Mutating a minibinder against a DUF1801 domain-containing protein

The target is a DUF1801 domain-containing protein: MPADGGAKGCPDIRGEEVHPLAHEVAAAFDAVTDPVREVLLAVREAVFATAAELPETGGVREYLAWGQPAYRPRRDGVGVAVRLGEQAGTPAMFVHCRTTLISDFRSMAGHLEFEGRRAVLFDPVRPLPLTELAAMIERALTYHHRQAPVGGPRENTGRHR

The starting minibinder is: QRLSARERLWYYIEYAQPDDRILRAAFREYLGRPIGEDQIDRLPEEVAEEILRRLKRAIRANQ

In silico complex, binder last:
Amino acid sequence: MPADGGAKGCPDIRGEEVHPLAHEVAAAFDAVTDPVREVLLAVREAVFATAAELPETGGVREYLAWGQPAYRPRRDGVGVAVRLGEQAGTPAMFVHCRTTLISDFRSMAGHLEFEGRRAVLFDPVRPLPLTELAAMIERALTYHHRQAPVGGPRENTGRHR
Amino acid sequence: QRLSARERLWYYIEYAQPDDRILRAAFREYLGRPIGEDQIDRLPEEVAEEILRRLKRAIRANQ
């Protein structure tokens, strides 16, 4: 055994432990081709980076759903999960088809390809559009936490403290 | 308005967000290849009802 057990607060936590992969999730990433895997891991990094900017989420929970790495806000009632996988060999981010998310994404990133109401597709030979990707992830992770307009009828007089 | 069994199954999966162990236990003989939630769109209503019952049971057993 190496001395890793004696390395509490140790130097090996940098970078490699920020977002460790659970064994079952790692297997899902291993099951796709290298070009697809590379794109999906980059999307995964964007999920964690975006969630870090969204304190209402409490962070992101990573699990396996439908054989796919899945990411949801840790707090209930804030948003919906995204899943990473492939659609006919093309890297994709999947959302629940009953949401408006794919319609929203088309407005945010019209140059991307979409599949029905459940997937945005990424061309593995083109750079990920990181700004649009972050916006799409934020919309999914905060899907239920949309802020009501301030100063509307709900601020009726007589309610001041 | 009554939701179909397939719609109720979609809502419950979104609410409970089960992992693959629970999904496999509920879908067993109906699970397609590759594994994906689009299988729900093809289920007969009676099958979706059965899967929903199994799913609720599996989730309770893991709590």

Every structure and binding outcome here is predicted by modeling, not measured.

1. The first mutation is Asp19 to Phe, in a binder loop. The starting design has no reliable pose, so Asp19 has no assignable contacts. Under this mutation, predicted affinity goes down. The variant cannot be placed reliably either, leaving no structural explanation.

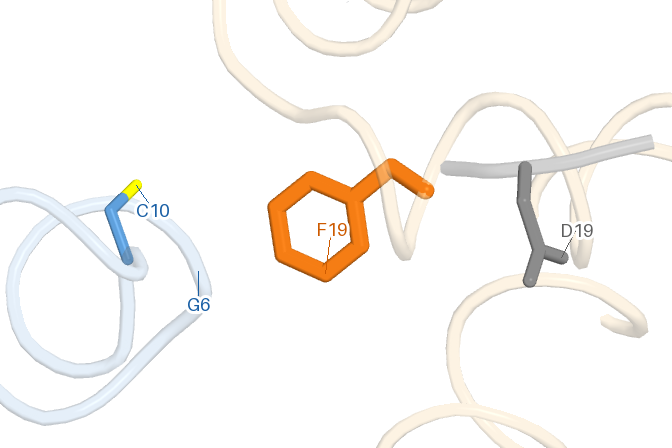
Asp19 to Phe, with the old binder laid onto the new pose: old side chain gray, new one orange, and target Gly6 and Cys10 blue. These views use one predicted model apiece and draw its polar contacts as dashes; the text goes by what most predictions agree on, which may be fewer bonds.

2. Asp20 to Ile changes helix 2 of the same unplaced binder. It is worth a look, because it impairs predicted binding. With neither pose trustworthy, contacts cannot say why.

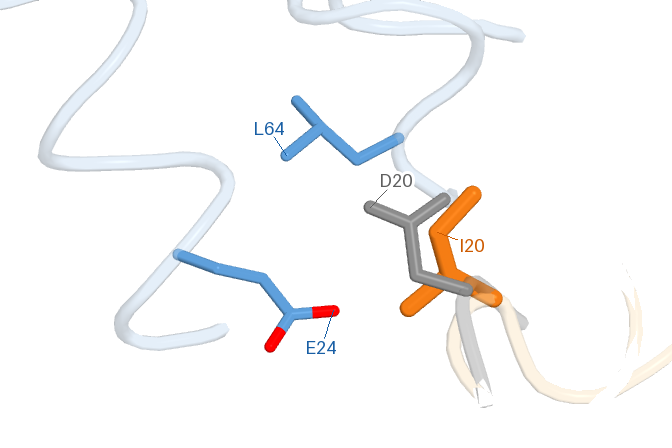
Asp20 to Ile, with the old binder laid onto the new pose, and target Glu24 and Leu64.

3. Trp10 to His changes helix 1, again with no known contacts beforehand. The verdict is greatly improved predicted binding, and this becomes the parent sequence. The binder now has a defined pose, with His10 packing against target His96 and Arg98 and hydrogen bonding through its backbone to His96. The bulky indole may have prevented this fit.

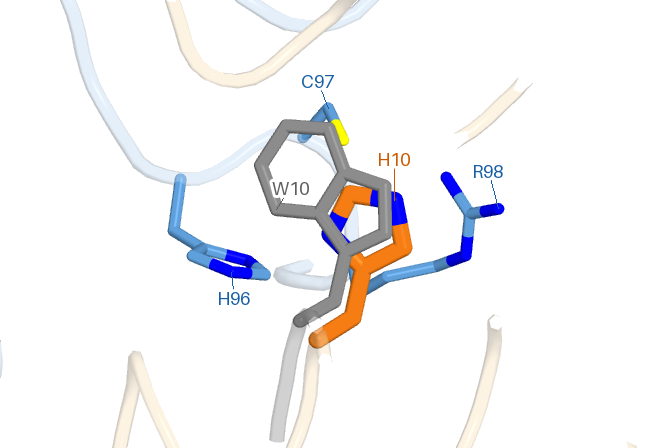
Trp10 to His, with target His96, Cys97 and Arg98.

4. Glu14 to Met replaces a helix 1 residue that touches target Val80 and His96 and hydrogen bonds to His144. The variant's predicted affinity comes out ahead of the parent sequence, so Met14 is carried forward. It rests against target His96 and Thr99. A flexible, nonpolar chain probably costs less to bury here than a carboxylate, outweighing the lost hydrogen bond.

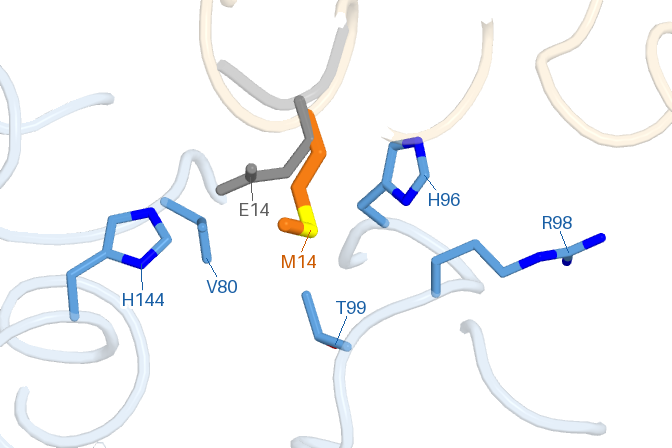
Glu14 to Met, with target Val80, His96, Thr99 and His144.

5. Next is Asp20 to Leu. Asp20 now lies against target Leu64, Ala65 and Trp66, pairs backbone to backbone with Leu64, and hydrogen bonds to the backbones of Trp66 and Gly67. Introducing Leu sharply lowers predicted affinity, and the pose becomes uncertain. Leucine's side chain cannot accept hydrogen bonds, so the binder likely loses a polar anchor.

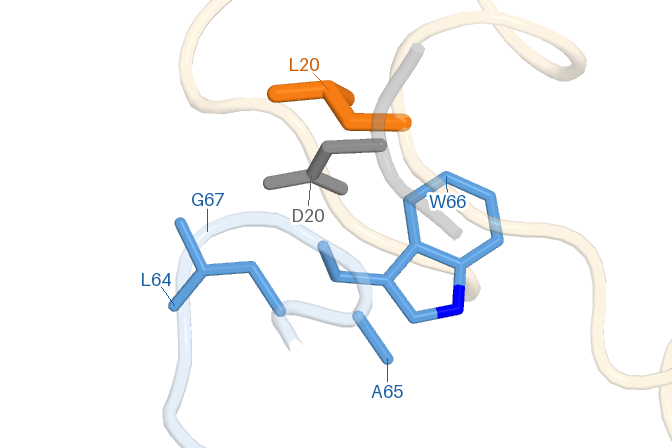
Asp20 to Leu, with target Leu64, Ala65, Trp66 and Gly67.

6. Ile13 to Val shortens a helix 1 side chain resting on target Trp66. Under this mutation, predicted affinity holds steady, and the parent sequence keeps Ile. Val13 only grazes target Trp66 and His96, suggesting that close packing here contributes little.

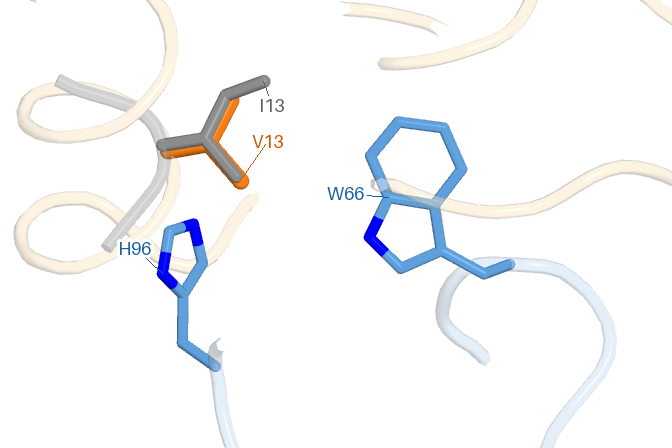
Ile13 to Val, with target Trp66 and His96.

7. Leu23 to Phe enlarges a helix 2 residue that also contacts target Trp66. It is worth a look, because it doesn't move predicted binding; Leu stays. Phe23 reaches target Ala65 as well, but binder Ile13 and Ile35 leave Trp66, and binder Glu37 leaves target His96. The gain and losses may cancel.

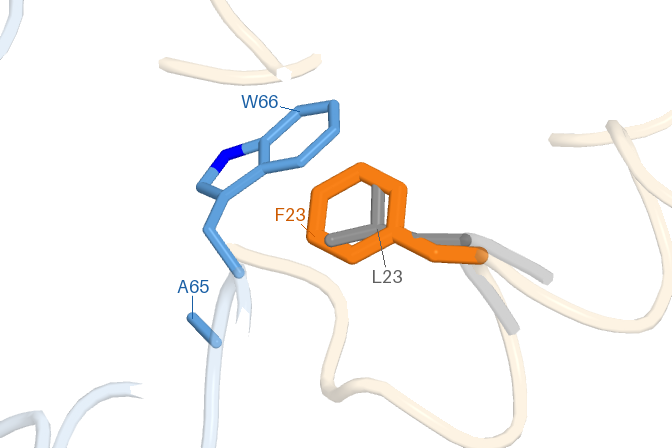
Leu23 to Phe, with target Ala65 and Trp66.

8. Met14 to Tyr replaces the side chain lying against target His96 and Thr99. The verdict is greatly reduced predicted binding. Tyr14 keeps both partners and adds target Val80 and His144, so the contacts alone don't explain the drop. Perhaps a rigid ring with a polar tip fits less comfortably than pliable methionine.

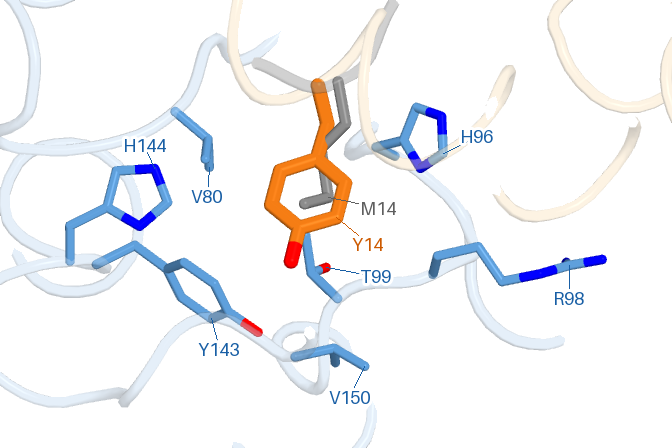
Met14 to Tyr, with target Val80, His96, Thr99 and His144.

9. Pro18 to Ala alters a loop residue that only brushes target Tyr63 and Ala65. Set against the parent sequence, predicted affinity comes out far behind. Ala18 brushes the same residues, but binder Ile35 loses target Trp66, and binder Glu37 loses its hydrogen bond to the target's Cys97 backbone. Proline restricts the backbone and may hold the loop in a shape that positions distant contacts.

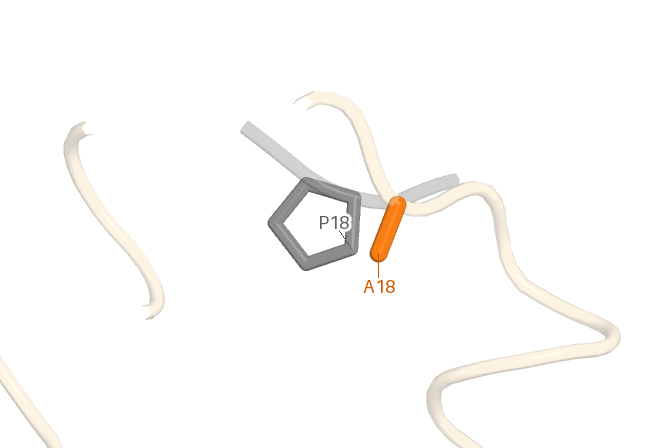
Pro18 to Ala, with no target residue close enough to draw.

10. Asp20 to Val revisits the residue hydrogen bonded to the target backbone at Leu64, Trp66 and Gly67. Introducing Val lowers predicted affinity steeply and leaves no dependable pose. Two differently shaped hydrophobic residues now disrupt the same parent sequence, which points toward the missing carboxylate as the cause.

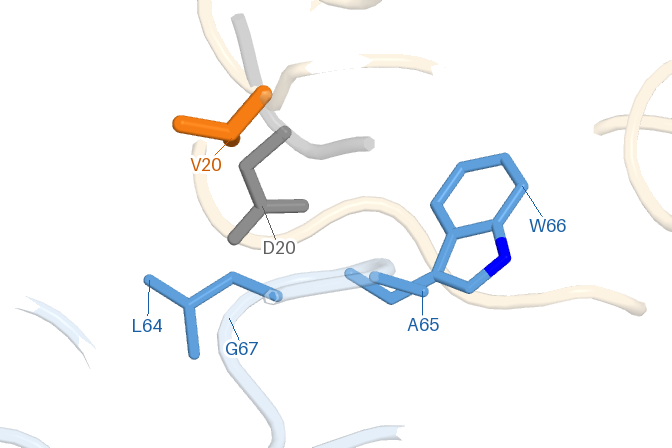
Asp20 to Val, with target Leu64, Ala65, Trp66 and Gly67.

11. His10 to Tyr swaps the ring packed against target His96 and Arg98. Under this mutation, predicted affinity holds steady, and His stays. Tyr10 retains that packing and the backbone hydrogen bond to His96 while adding target Cys97, and binder Gln17 gains a hydrogen bond to the target's Ala81 backbone. The site seems to accept either single ring more readily than tryptophan's fused pair.

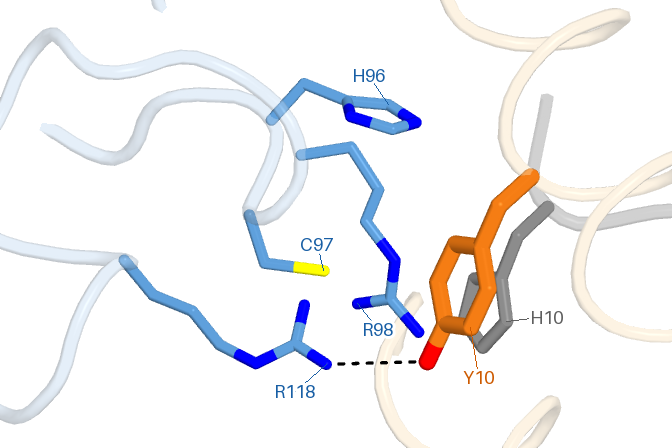
His10 to Tyr, with target His96, Cys97, Arg98 and Arg118.

12. This variant combines Asp19 to Val with Asp20 to Lys. Asp19 leans on target Tyr63, while Asp20 holds the stretch from Leu64 to Gly67. The pair deserves a look, because it severely impairs predicted binding. No reliable pose remains. Losing Asp20's hydrogen bonds could be enough, but the two effects cannot be separated here.

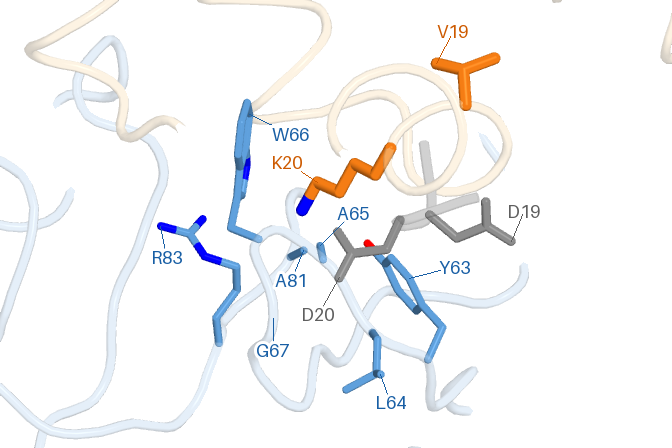
Asp19 to Val and Asp20 to Lys, laid onto the earlier pose, with target Tyr63 through Gly67.

13. Asp41 to Thr changes a helix 3 residue that forms a salt bridge with target Arg98. The verdict is reduced predicted binding. Thr41 makes no consistent contact with the target, so the lost charge pair is the likely cost.

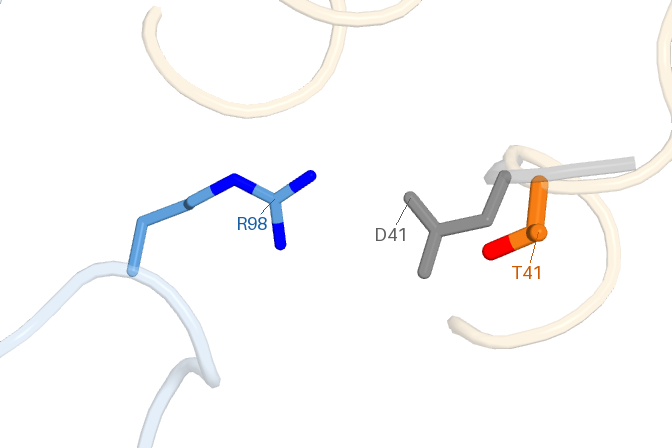
Asp41 to Thr, with target Arg98.

14. Asp41 to Phe puts an aromatic ring in place of that same partner of target Arg98. Predicted affinity comes out far behind the parent sequence. Phe41 lies against target Cys97 and Arg98, but binder Ile35 loses target Trp66, and binder Glu37 loses both its His96 packing and its Cys97 backbone hydrogen bond. Beyond removing the salt bridge, the ring probably displaces neighboring parts of the binder.

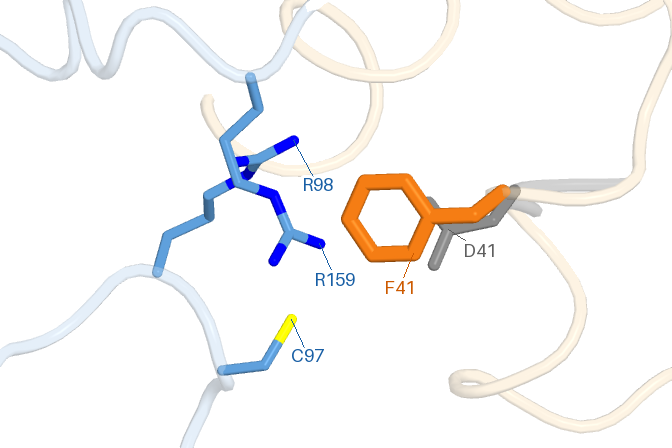
Asp41 to Phe, with target Cys97, Arg98 and Arg159.

15. Ile13 to Leu moves the branch point of a side chain touching target Trp66. Introducing Leu keeps predicted affinity about where it is, and Ile stays. Leu13 still meets Trp66, although binder Glu37 loses its hydrogen bond to the target's Cys97 backbone. Together with the Val result, this suggests that the exact aliphatic shape matters little.

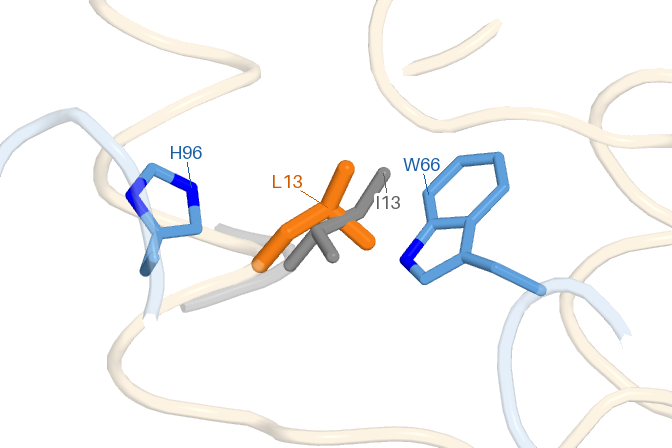
Ile13 to Leu, with target Trp66 and His96.

16. Tyr15 to Phe removes the hydroxyl from a helix 1 ring resting on target His144. Under this mutation, predicted affinity holds steady, and Tyr stays. Phe15 makes only glancing contact with His144, so neither the hydroxyl nor the closer packing appears essential.

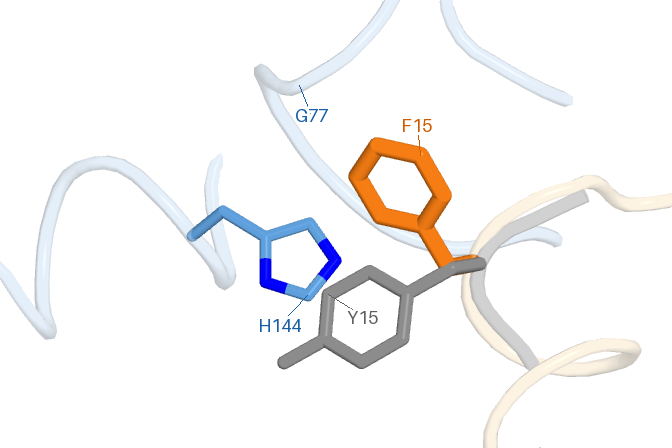
Tyr15 to Phe, with target Gly77 and His144.

17. Asp19 to Arg reverses the charge of the loop residue touching target Tyr63. It merits a look, because it strongly impairs predicted binding. The pose becomes unreliable even with Asp20 intact. Since the Phe and Val variants also fare worse, a small acidic residue may suit the loop's shape or this arginine-rich target surface.

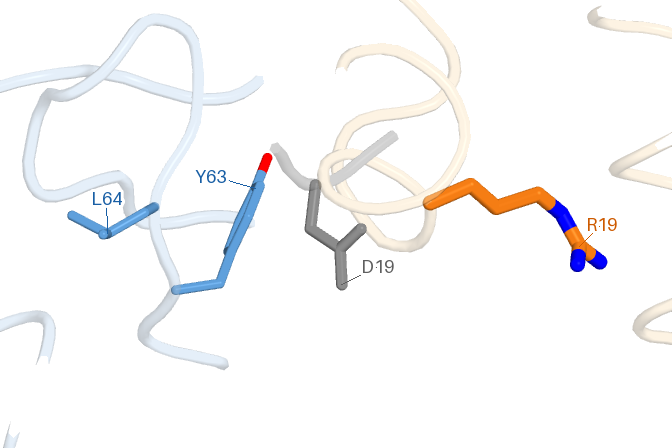
Asp19 to Arg, laid onto the earlier pose, with target Tyr63 and Leu64.

18. This variant combines Gln17 to Ala with Arg28 to Glu. Gln17, in the loop, packs against target Arg72 and hydrogen bonds to it and to the Gly79 backbone; Arg28, in helix 2, has no consistent target contact. The verdict is improved predicted binding, and both mutations are kept. Ala17 still touches Arg72, and its backbone hydrogen bonds to target Tyr63, while Glu28 finds no steady partner. Binder Ile13 and Ile35 leave target Trp66, and binder Glu37 leaves target His96. A smaller residue may let the loop settle, or added negative charge may complement the site's arginines, but neither mutation can be credited alone.

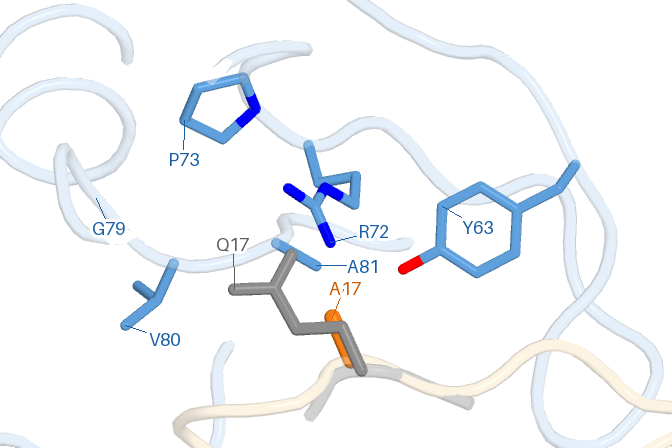
Gln17 to Ala, with target Tyr63, Arg72 and Gly79.

The best design carries Trp10 to His, Glu14 to Met, Gln17 to Ala and Arg28 to Glu. It has a confidently modeled interface and is predicted to bind far better than the start.

Its sequence is: QRLSARERLHYYIMYAAPDDRILRAAFEEYLGRPIGEDQIDRLPEEVAEEILRRLKRAIRANQ

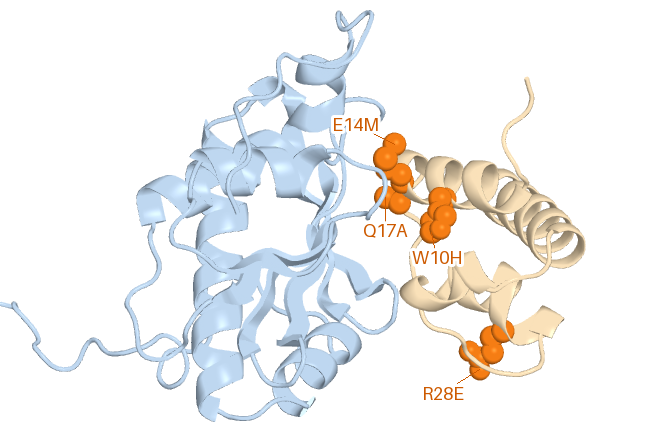
The final complex, with the target pale blue, the binder pale orange and the side chains that differ from the start as orange spheres.

The predictions favor a binder that anchors to exposed target backbone and pairs acidic side chains with the surrounding arginines. Binder Asp20 supplies the hydrogen bonds to target Leu64, Trp66 and Gly67. Beside it, Asp19 touches target Tyr63 and, in the final model, forms a salt bridge with Arg61, while binder Pro18 probably shapes the loop. Binder Asp41 pairs with target Arg98. The model also links binder Glu7 to Arg98 and binder Glu37 to target Arg83 and Arg118, though no variant tests those two positions.

Around target His96, the predictions favor a single ring, His or Tyr, at binder position 10 and flexible, nonpolar Met at 14. Target Trp66 is covered by binder Leu23, Phe27, Glu37 and Ile40, a mostly hydrophobic group. Conservative swaps at binder positions 13, 15 and 23 make little difference, and Ala17 and Glu28 are supported only as a pair.

The changes to avoid, by these predictions, are replacing Asp19 or Asp20 with hydrophobic or basic residues, swapping Pro18 for Ala, removing the charge at 41, and placing Trp at 10 or Tyr at 14. Touching more of the target does not by itself improve predicted binding.